# Mutating a minibinder against a phage helix-turn-helix protein

The target is a helix-turn-helix domain containing protein from an uncultured Caudovirales phage.

Target sequence: MSARARATDPWTSMDAAMRVATQPLKSRILYLFEEHRYPLTDEQLIALYRKQAISYRWSLASDSGIRSRRSELVDEGELIDTGRTELTVSGRHTTLWGLPWLLS

Starting minibinder, 80 residues: SEEYRRNAERLLSLIQQVQAIQDDLVAGKPVSQEQLDRVNSMIAELESLSFSDPRYRFVKKLVKVALTFAREQLEKRLAQ

Predicted starting complex, target first:
């Protein structure tokens, strides 16, 4: 059976779509939030990216690059400030970011 | 529904076109205004697609991000 014969199967089509759509770093970050399903601080996002990049064979990304793309996603409304914070290792409060459609 | 299936097929077609543009940009091939115009048309087509399935709605968002990135890269190179 060809992959085309399963074009109506959402997950078969979505796997191919995800590979193409996640080439830019900004898309990878958005994908990680969807896969994770819970809000993340920047530090947690950076750690998650490093872990999952091995599995997905993604290129390395700098901490600042990830923070910048996250900030852009927030400016664009794709991520939001959840109004919650977590403590860093140093004891400072940092914002928990999240996908609007997964909050509530 | 038949409209839902048609929209899913259009989304998959857009994804293939995005891949082609991404491949050209990575390869460092010359860019043109025609490519930028095509990307703008693809964004408009993408925005016209509606999905009730949240998984397809999310893929639409990812494709929008990828197209916007491609547009930015094309604009940057055309300005050089």
């Amino acid at each position: 059976m060809s992959a085309r014969a399963r074009a109506t199967d959402p997950w078969t089509s979505m796997d191919a779509a995800m590979r193409v759509a996640t080439q830019p770093l900004k898309s990878r970050i958005l994908y990680l939030f969807e896969e994770h399903r819970y809000p993340l601080t920047d530090e947690q996002l950076i750690a998650l990216y490093r872990k999952q990049a091995i599995s997905y064979r993604w290129s390395l990304a700098s901490d600042s690059g990830i923070r910048s793309r996250r900030s852009e996603l927030v400016d664009e409304g794709e991520l939001i400030d959840t109004g919650r914070t977590e403590l860093t290792v140093s004891g400072r409060h940092t914002t928990l970011w999240g996908l609007p459609w997964l909050l509530s | 529904s038949e409209e839902y299936r048609r929209n899913a097929e259009r989304l998959l077609s857009l994804i293939q076109q995005v891949q082609a543009i991404q491949d050209d940009l990575v390869a460092g091939k010359p860019v043109s205004q025609e490519q930028l115009d095509r990307v703008n048309s693809m964004i408009a087509e993408l925005e016209s697609l509606s999905f009730s399935d949240p998984r397809y709605r999310f893929v639409k968002k990812l494709v929008k991000v990828a197209l916007t990135f491609a547009r930015e890269q094309l604009e940057k190179r055309l300005a050089q």

The site is largely helical. Binder helix 1 lies against target Ser13, Ala17, Val20 and Gln23. Binder helix 3 covers target Met14, Met18, Pro24, Leu30, Tyr31 and Trp101, among others, and reaches Glu78. All structures and binding effects here are computed by a predictive model, not measured.

Each trial mutates the template, the best design so far, and its mutations are carried forward only where stated.

## Trial 1: Q19E

Binder Gln19, in helix 1, rests against target Val20. With glutamate there, the modelled interaction gets much stronger, and Q19E enters the template. Glu19 touches the same valine, so the contacts do not explain the gain.

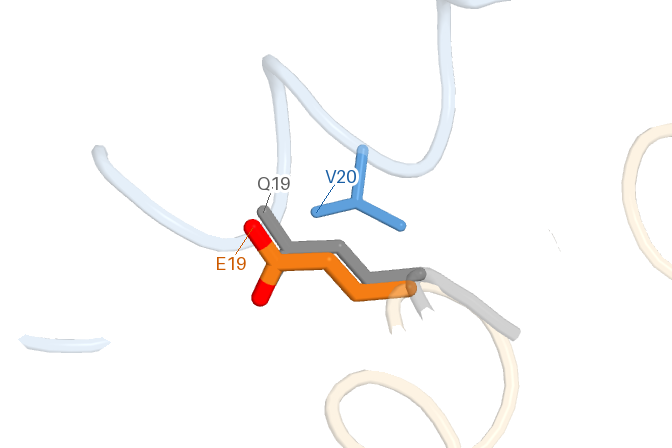
Q19E beside target Val20, with the old side chain gray, the new one orange and target residues blue. The close-ups each come from a single predicted structure, whose polar contacts are dashed; the text goes by what most predictions agree on, which may be fewer bonds.

## Trial 2: R5K/Q22F/F58L

Binder Arg5 has no stable target contact, while Gln22 hydrogen-bonds to the backbone of target Val20 and touches Gln23. Binder Phe58, in helix 3, meets target Leu30, Tyr31, Glu34 and Trp101. The variant is far inferior by the score.

Binder Lys5 remains unengaged, Phe22 touches target Gln23 and Pro24 without the hydrogen bond, and Leu58 trades target Leu30 and Trp101 for Met18. These losses may outweigh new salt bridges elsewhere, but no single mutation can be blamed.

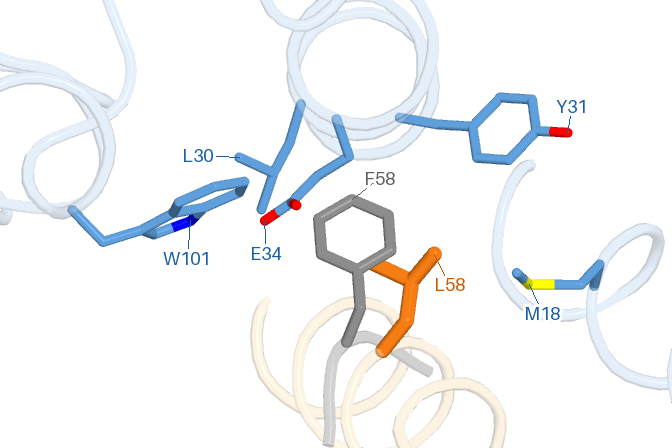
F58L among target Met18, Leu30, Tyr31, Glu34 and Trp101.

## Trial 3: K61R

Binder Lys61, in helix 3, forms a salt bridge with target Glu78 and leans on Trp101. Arginine greatly underperforms in silico. It keeps both partners, although binder Ala66 loses target Ala21. The bulkier charged group may shift the helix.

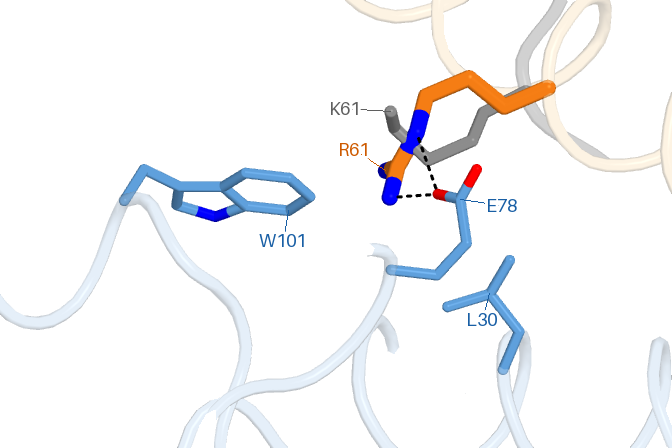
K61R near target Leu30, Glu78 and Trp101.

## Trial 4: F58K

Lysine replaces binder Phe58, whose ring contacts target Leu30, Tyr31, Glu34 and Trp101. This is expected to hurt binding greatly. Lys58 gives up those contacts for a salt bridge with target Glu35, apparently a poor exchange for burying an aromatic ring.

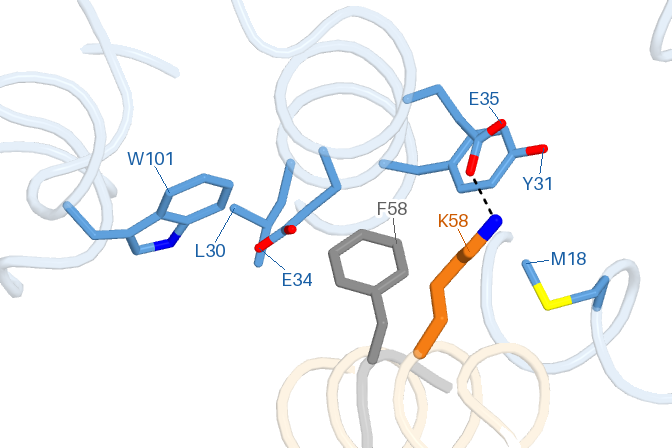
F58K with target Leu30, Tyr31, Glu34, Glu35 and Trp101.

## Trial 5: F58S

Binder Phe58, on the patch around target Tyr31, now becomes serine. The modelled interaction gets much weaker, and the binder cannot be placed reliably. A small polar group probably leaves this mostly hydrophobic patch uncovered.

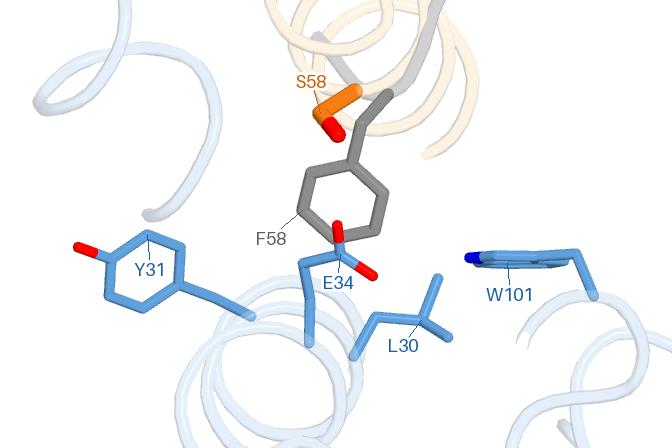
F58S laid onto the template's pose, with target Leu30, Tyr31, Glu34 and Trp101.

## Trial 6: V18A

Binder Val18, in helix 1, touches target Val20. By the score, alanine is far inferior. It makes no lasting target contact, which suggests that valine's extra methyl groups are needed to span the gap.

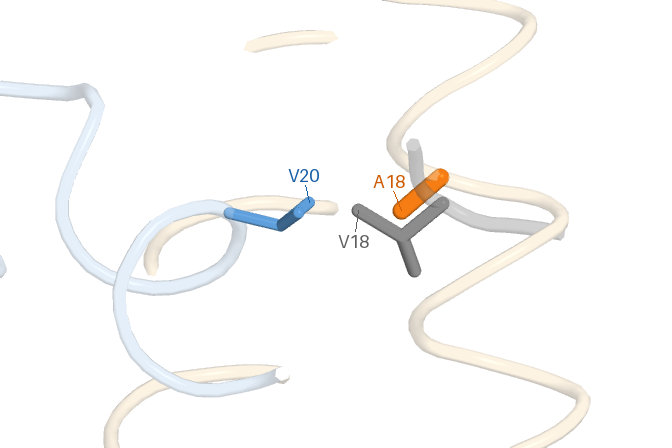
V18A opposite target Val20.

## Trial 7: E19Y/Y56S/L62Y

Binder Glu19 contacts target Val20. In binder helix 3, Tyr56 touches target Met14, and Leu62 sits among target Met18, Ser27 and Leu30. The triple mutant underperforms heavily in silico, with no dependable docking arrangement. Crowding by binder Tyr62 is plausible, but either other mutation could contribute.

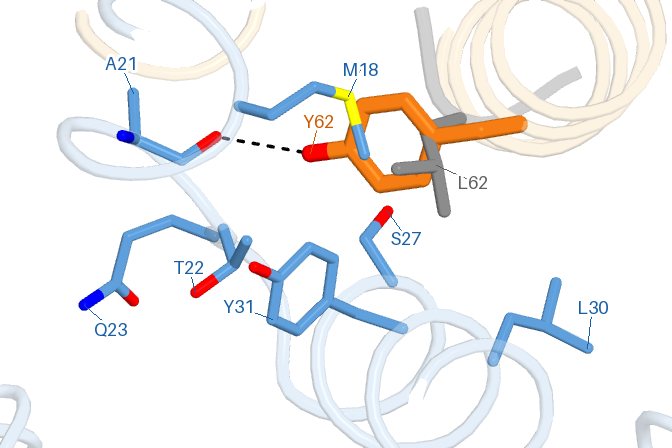
L62Y among target Met18, Ala21, Ser27, Leu30 and Tyr31.

## Trial 8: L62E

Glutamate takes the place of binder Leu62 against target Met18, Ser27 and Leu30. The modelled interaction becomes far weaker, and the binder's position is uncertain. The likely cost is stripping water from a charge in largely nonpolar surroundings.

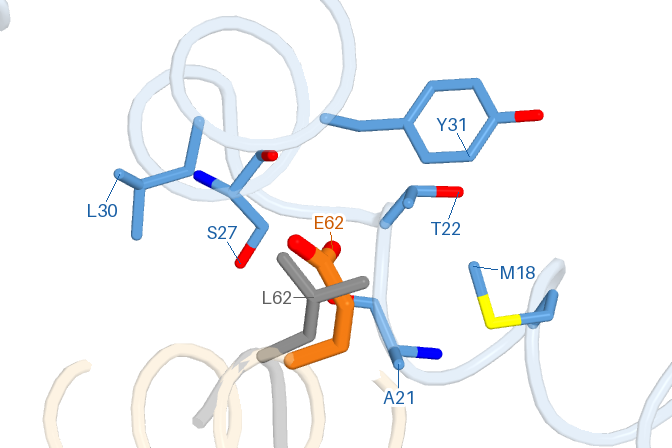
L62E laid onto the template's pose, near target Met18, Ser27 and Leu30.

## Trial 9: L11I/Y56F/F69Y

Binder Leu11, in helix 1, has no consistent target partner; in helix 3, Tyr56 touches target Met14 and Phe69 touches target Pro24. Together the mutations are expected to hurt substantially.

Binder Ile11 stays unengaged and both rings keep their partners, while Ala66 loses target Ala21. So small a difference does not readily explain the drop or identify its source.

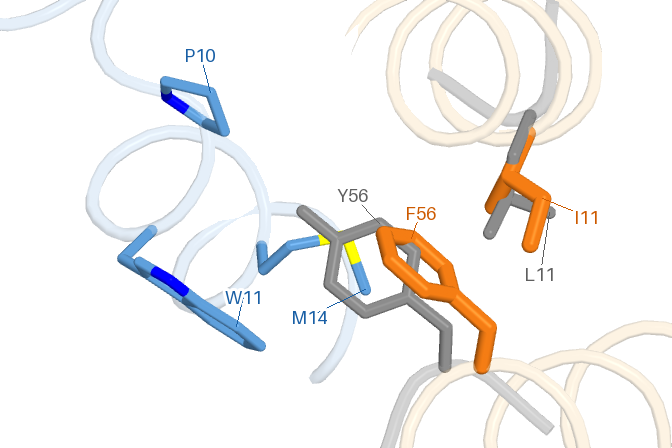
Y56F and L11I, with target Pro10, Trp11 and Met14.

## Trial 10: F58A

Alanine replaces binder Phe58 beside target Leu30, Tyr31, Glu34 and Trp101. It proves far inferior by the score, and no convincing complex emerges. Nonpolar character alone seems insufficient: taken with serine and lysine, this points to a need for a broad hydrophobic surface.

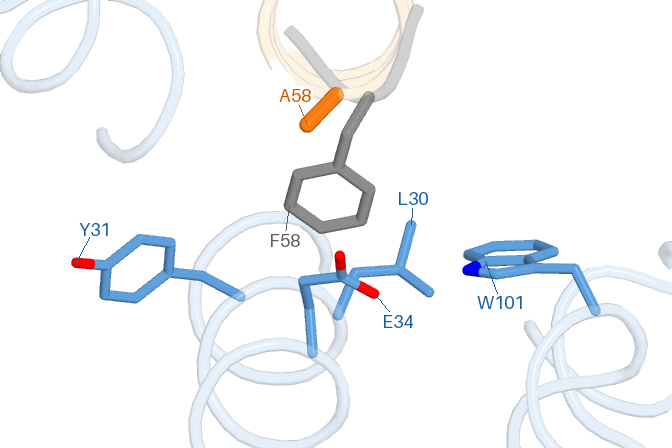
F58A laid onto the template's pose, with target Leu30, Tyr31, Glu34 and Trp101.

## Trial 11: L12E

Binder Leu12, in helix 1, lies against target Ser13. Glutamate makes the modelled interaction much weaker and leaves the binding mode unresolved. A carboxylate may be poorly solvated where the two helices meet.

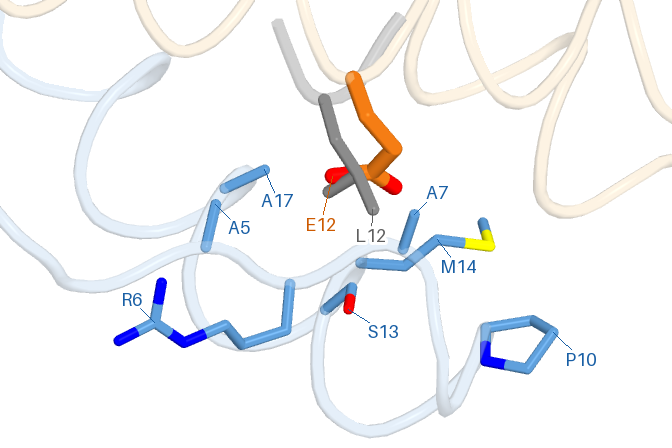
L12E near target Pro10, Ser13, Met14 and Ala17.

## Trial 12: L62Q

Binder Leu62, in contact with target Met18, Ser27 and Leu30, becomes glutamine. The variant underperforms by a wide margin in silico and has no reliable placement. Since glutamine is neutral, polarity rather than charge alone probably accounts for both this result and that of L62E.

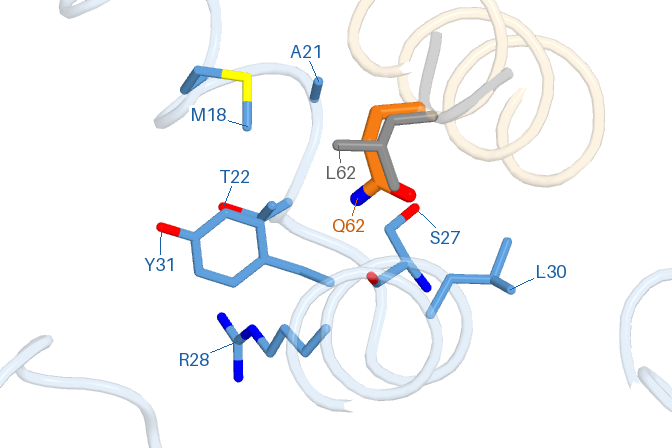
L62Q laid onto the template's pose, near target Met18, Ser27 and Leu30.

## Trial 13: V26E

Binder Val26, in helix 1, only grazes target Gln23. Glutamate is superior by the score, so V26E joins Q19E in the template. The contact stays marginal and does not explain the gain, though a charged group may suit this rim position better than a hydrophobic one.

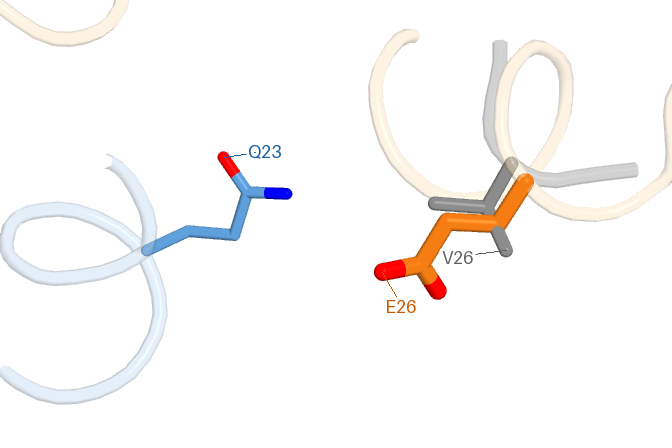
V26E beside target Gln23.

## Trial 14: L12F/R55K/K61R

In this template, binder Leu12 brushes target Ala17. In binder helix 3, Arg55 rests on target Trp11, and Lys61 engages target Glu78 and Trp101. With all three mutations, the modelled interaction gets far weaker.

Binder Phe12 contacts target Ser13 and Ala17, Lys55 keeps target Trp11, and Arg61 adds target Leu30. However, binder Phe58 loses target Trp101, and binder Glu72 approaches the like-charged target Glu76. K61R is a suspect, given trial 3, but is not isolated here.

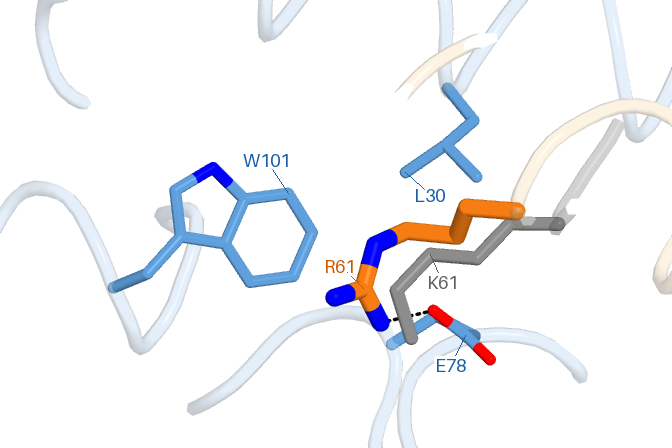
K61R in the triple mutant, with target Leu30, Glu78 and Trp101.

## Trial 15: I15V/R55K/V59L

Binder Ile15, in helix 1, touches target Ala17 and Val20. In binder helix 3, Arg55 meets target Trp11 and Val59 meets target Met14. The combination outperforms the template in silico, and all three mutations are kept.

Binder Val15 retains its partners, Lys55 leaves target Trp11 and merely skims Met14 and Met18, and binder Leu59 spans target Met14, Ala17 and Met18. Leucine's longer reach may improve packing, but the credit belongs to the set.

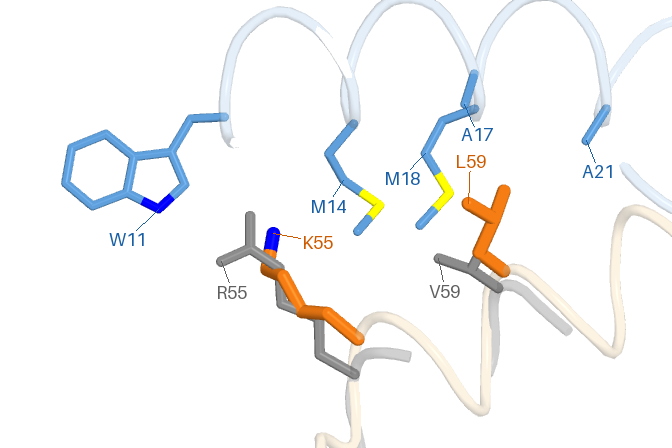
V59L and R55K, with target Trp11, Met14, Ala17 and Met18.

## Trial 16: F69W

Binder Phe69 lies against target Pro24. Tryptophan is inferior by the score. It keeps the proline contact, but binder Val18 loses target Val20 and binder Ala66 loses target Ala21, as though the larger ring nudges the proteins apart.

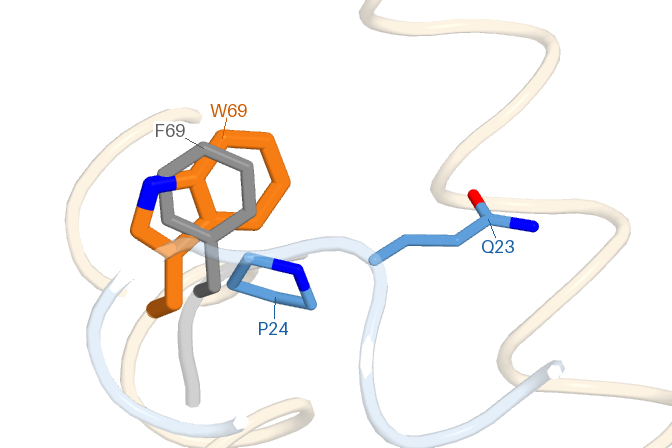
F69W beside target Gln23 and Pro24.

## Trial 17: A66R

Binder Ala66, in helix 3, fits against target Ala21 and Pro24. Arginine is expected to hurt severely, and the prediction settles on no trustworthy complex. There is probably too little room for a long, charged side chain.

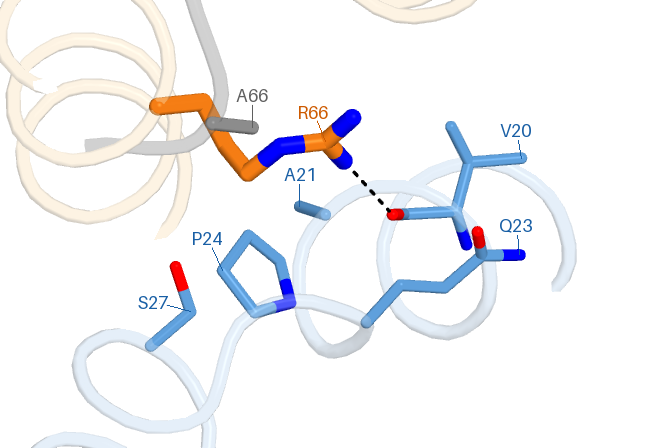
A66R among target Val20, Ala21, Gln23, Pro24 and Ser27.

## The resulting design

The best design comes from trial 15 and carries I15V/Q19E/V26E/R55K/V59L. It is far superior to the start by the score, and its interface is predicted with confidence.

Final sequence: SEEYRRNAERLLSLVQQVEAIQDDLEAGKPVSQEQLDRVNSMIAELESLSFSDPKYRFLKKLVKVALTFAREQLEKRLAQ

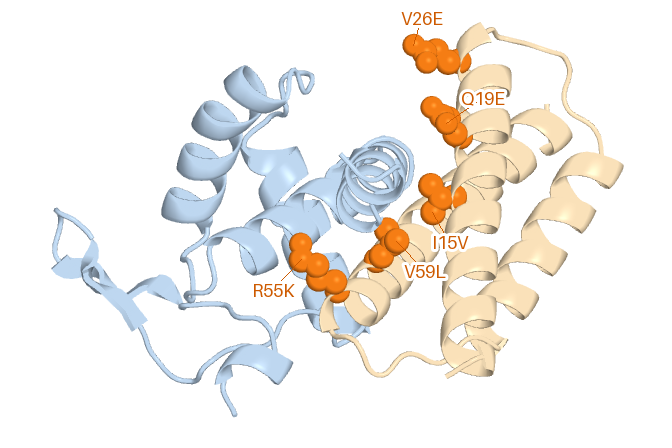
The final complex, with the target pale blue, the binder pale orange and side chains that differ from the start as orange spheres.

## What this target wants from a binder

The predictions favor a hydrophobic face on binder helix 3: aromatic Phe58 against target Leu30, Tyr31 and Trp101, nonpolar Leu62 against target Met18 and Leu30, and small Ala66 with Phe69 at target Pro24. Binder Lys61 supplies the salt bridge to target Glu78.

On binder helix 1, Val18 packing and a hydrogen bond from Gln22 engage target Val20, and glutamate is favored at binder positions 19 and 26. Binder Val15, Lys55 and Leu59 are supported only as a group.

In the binder, the predictions argue against shrinking position 18 or 58, placing charge at 12, 58 or 62, introducing even a neutral amide at 62, and enlarging position 61, 66 or 69.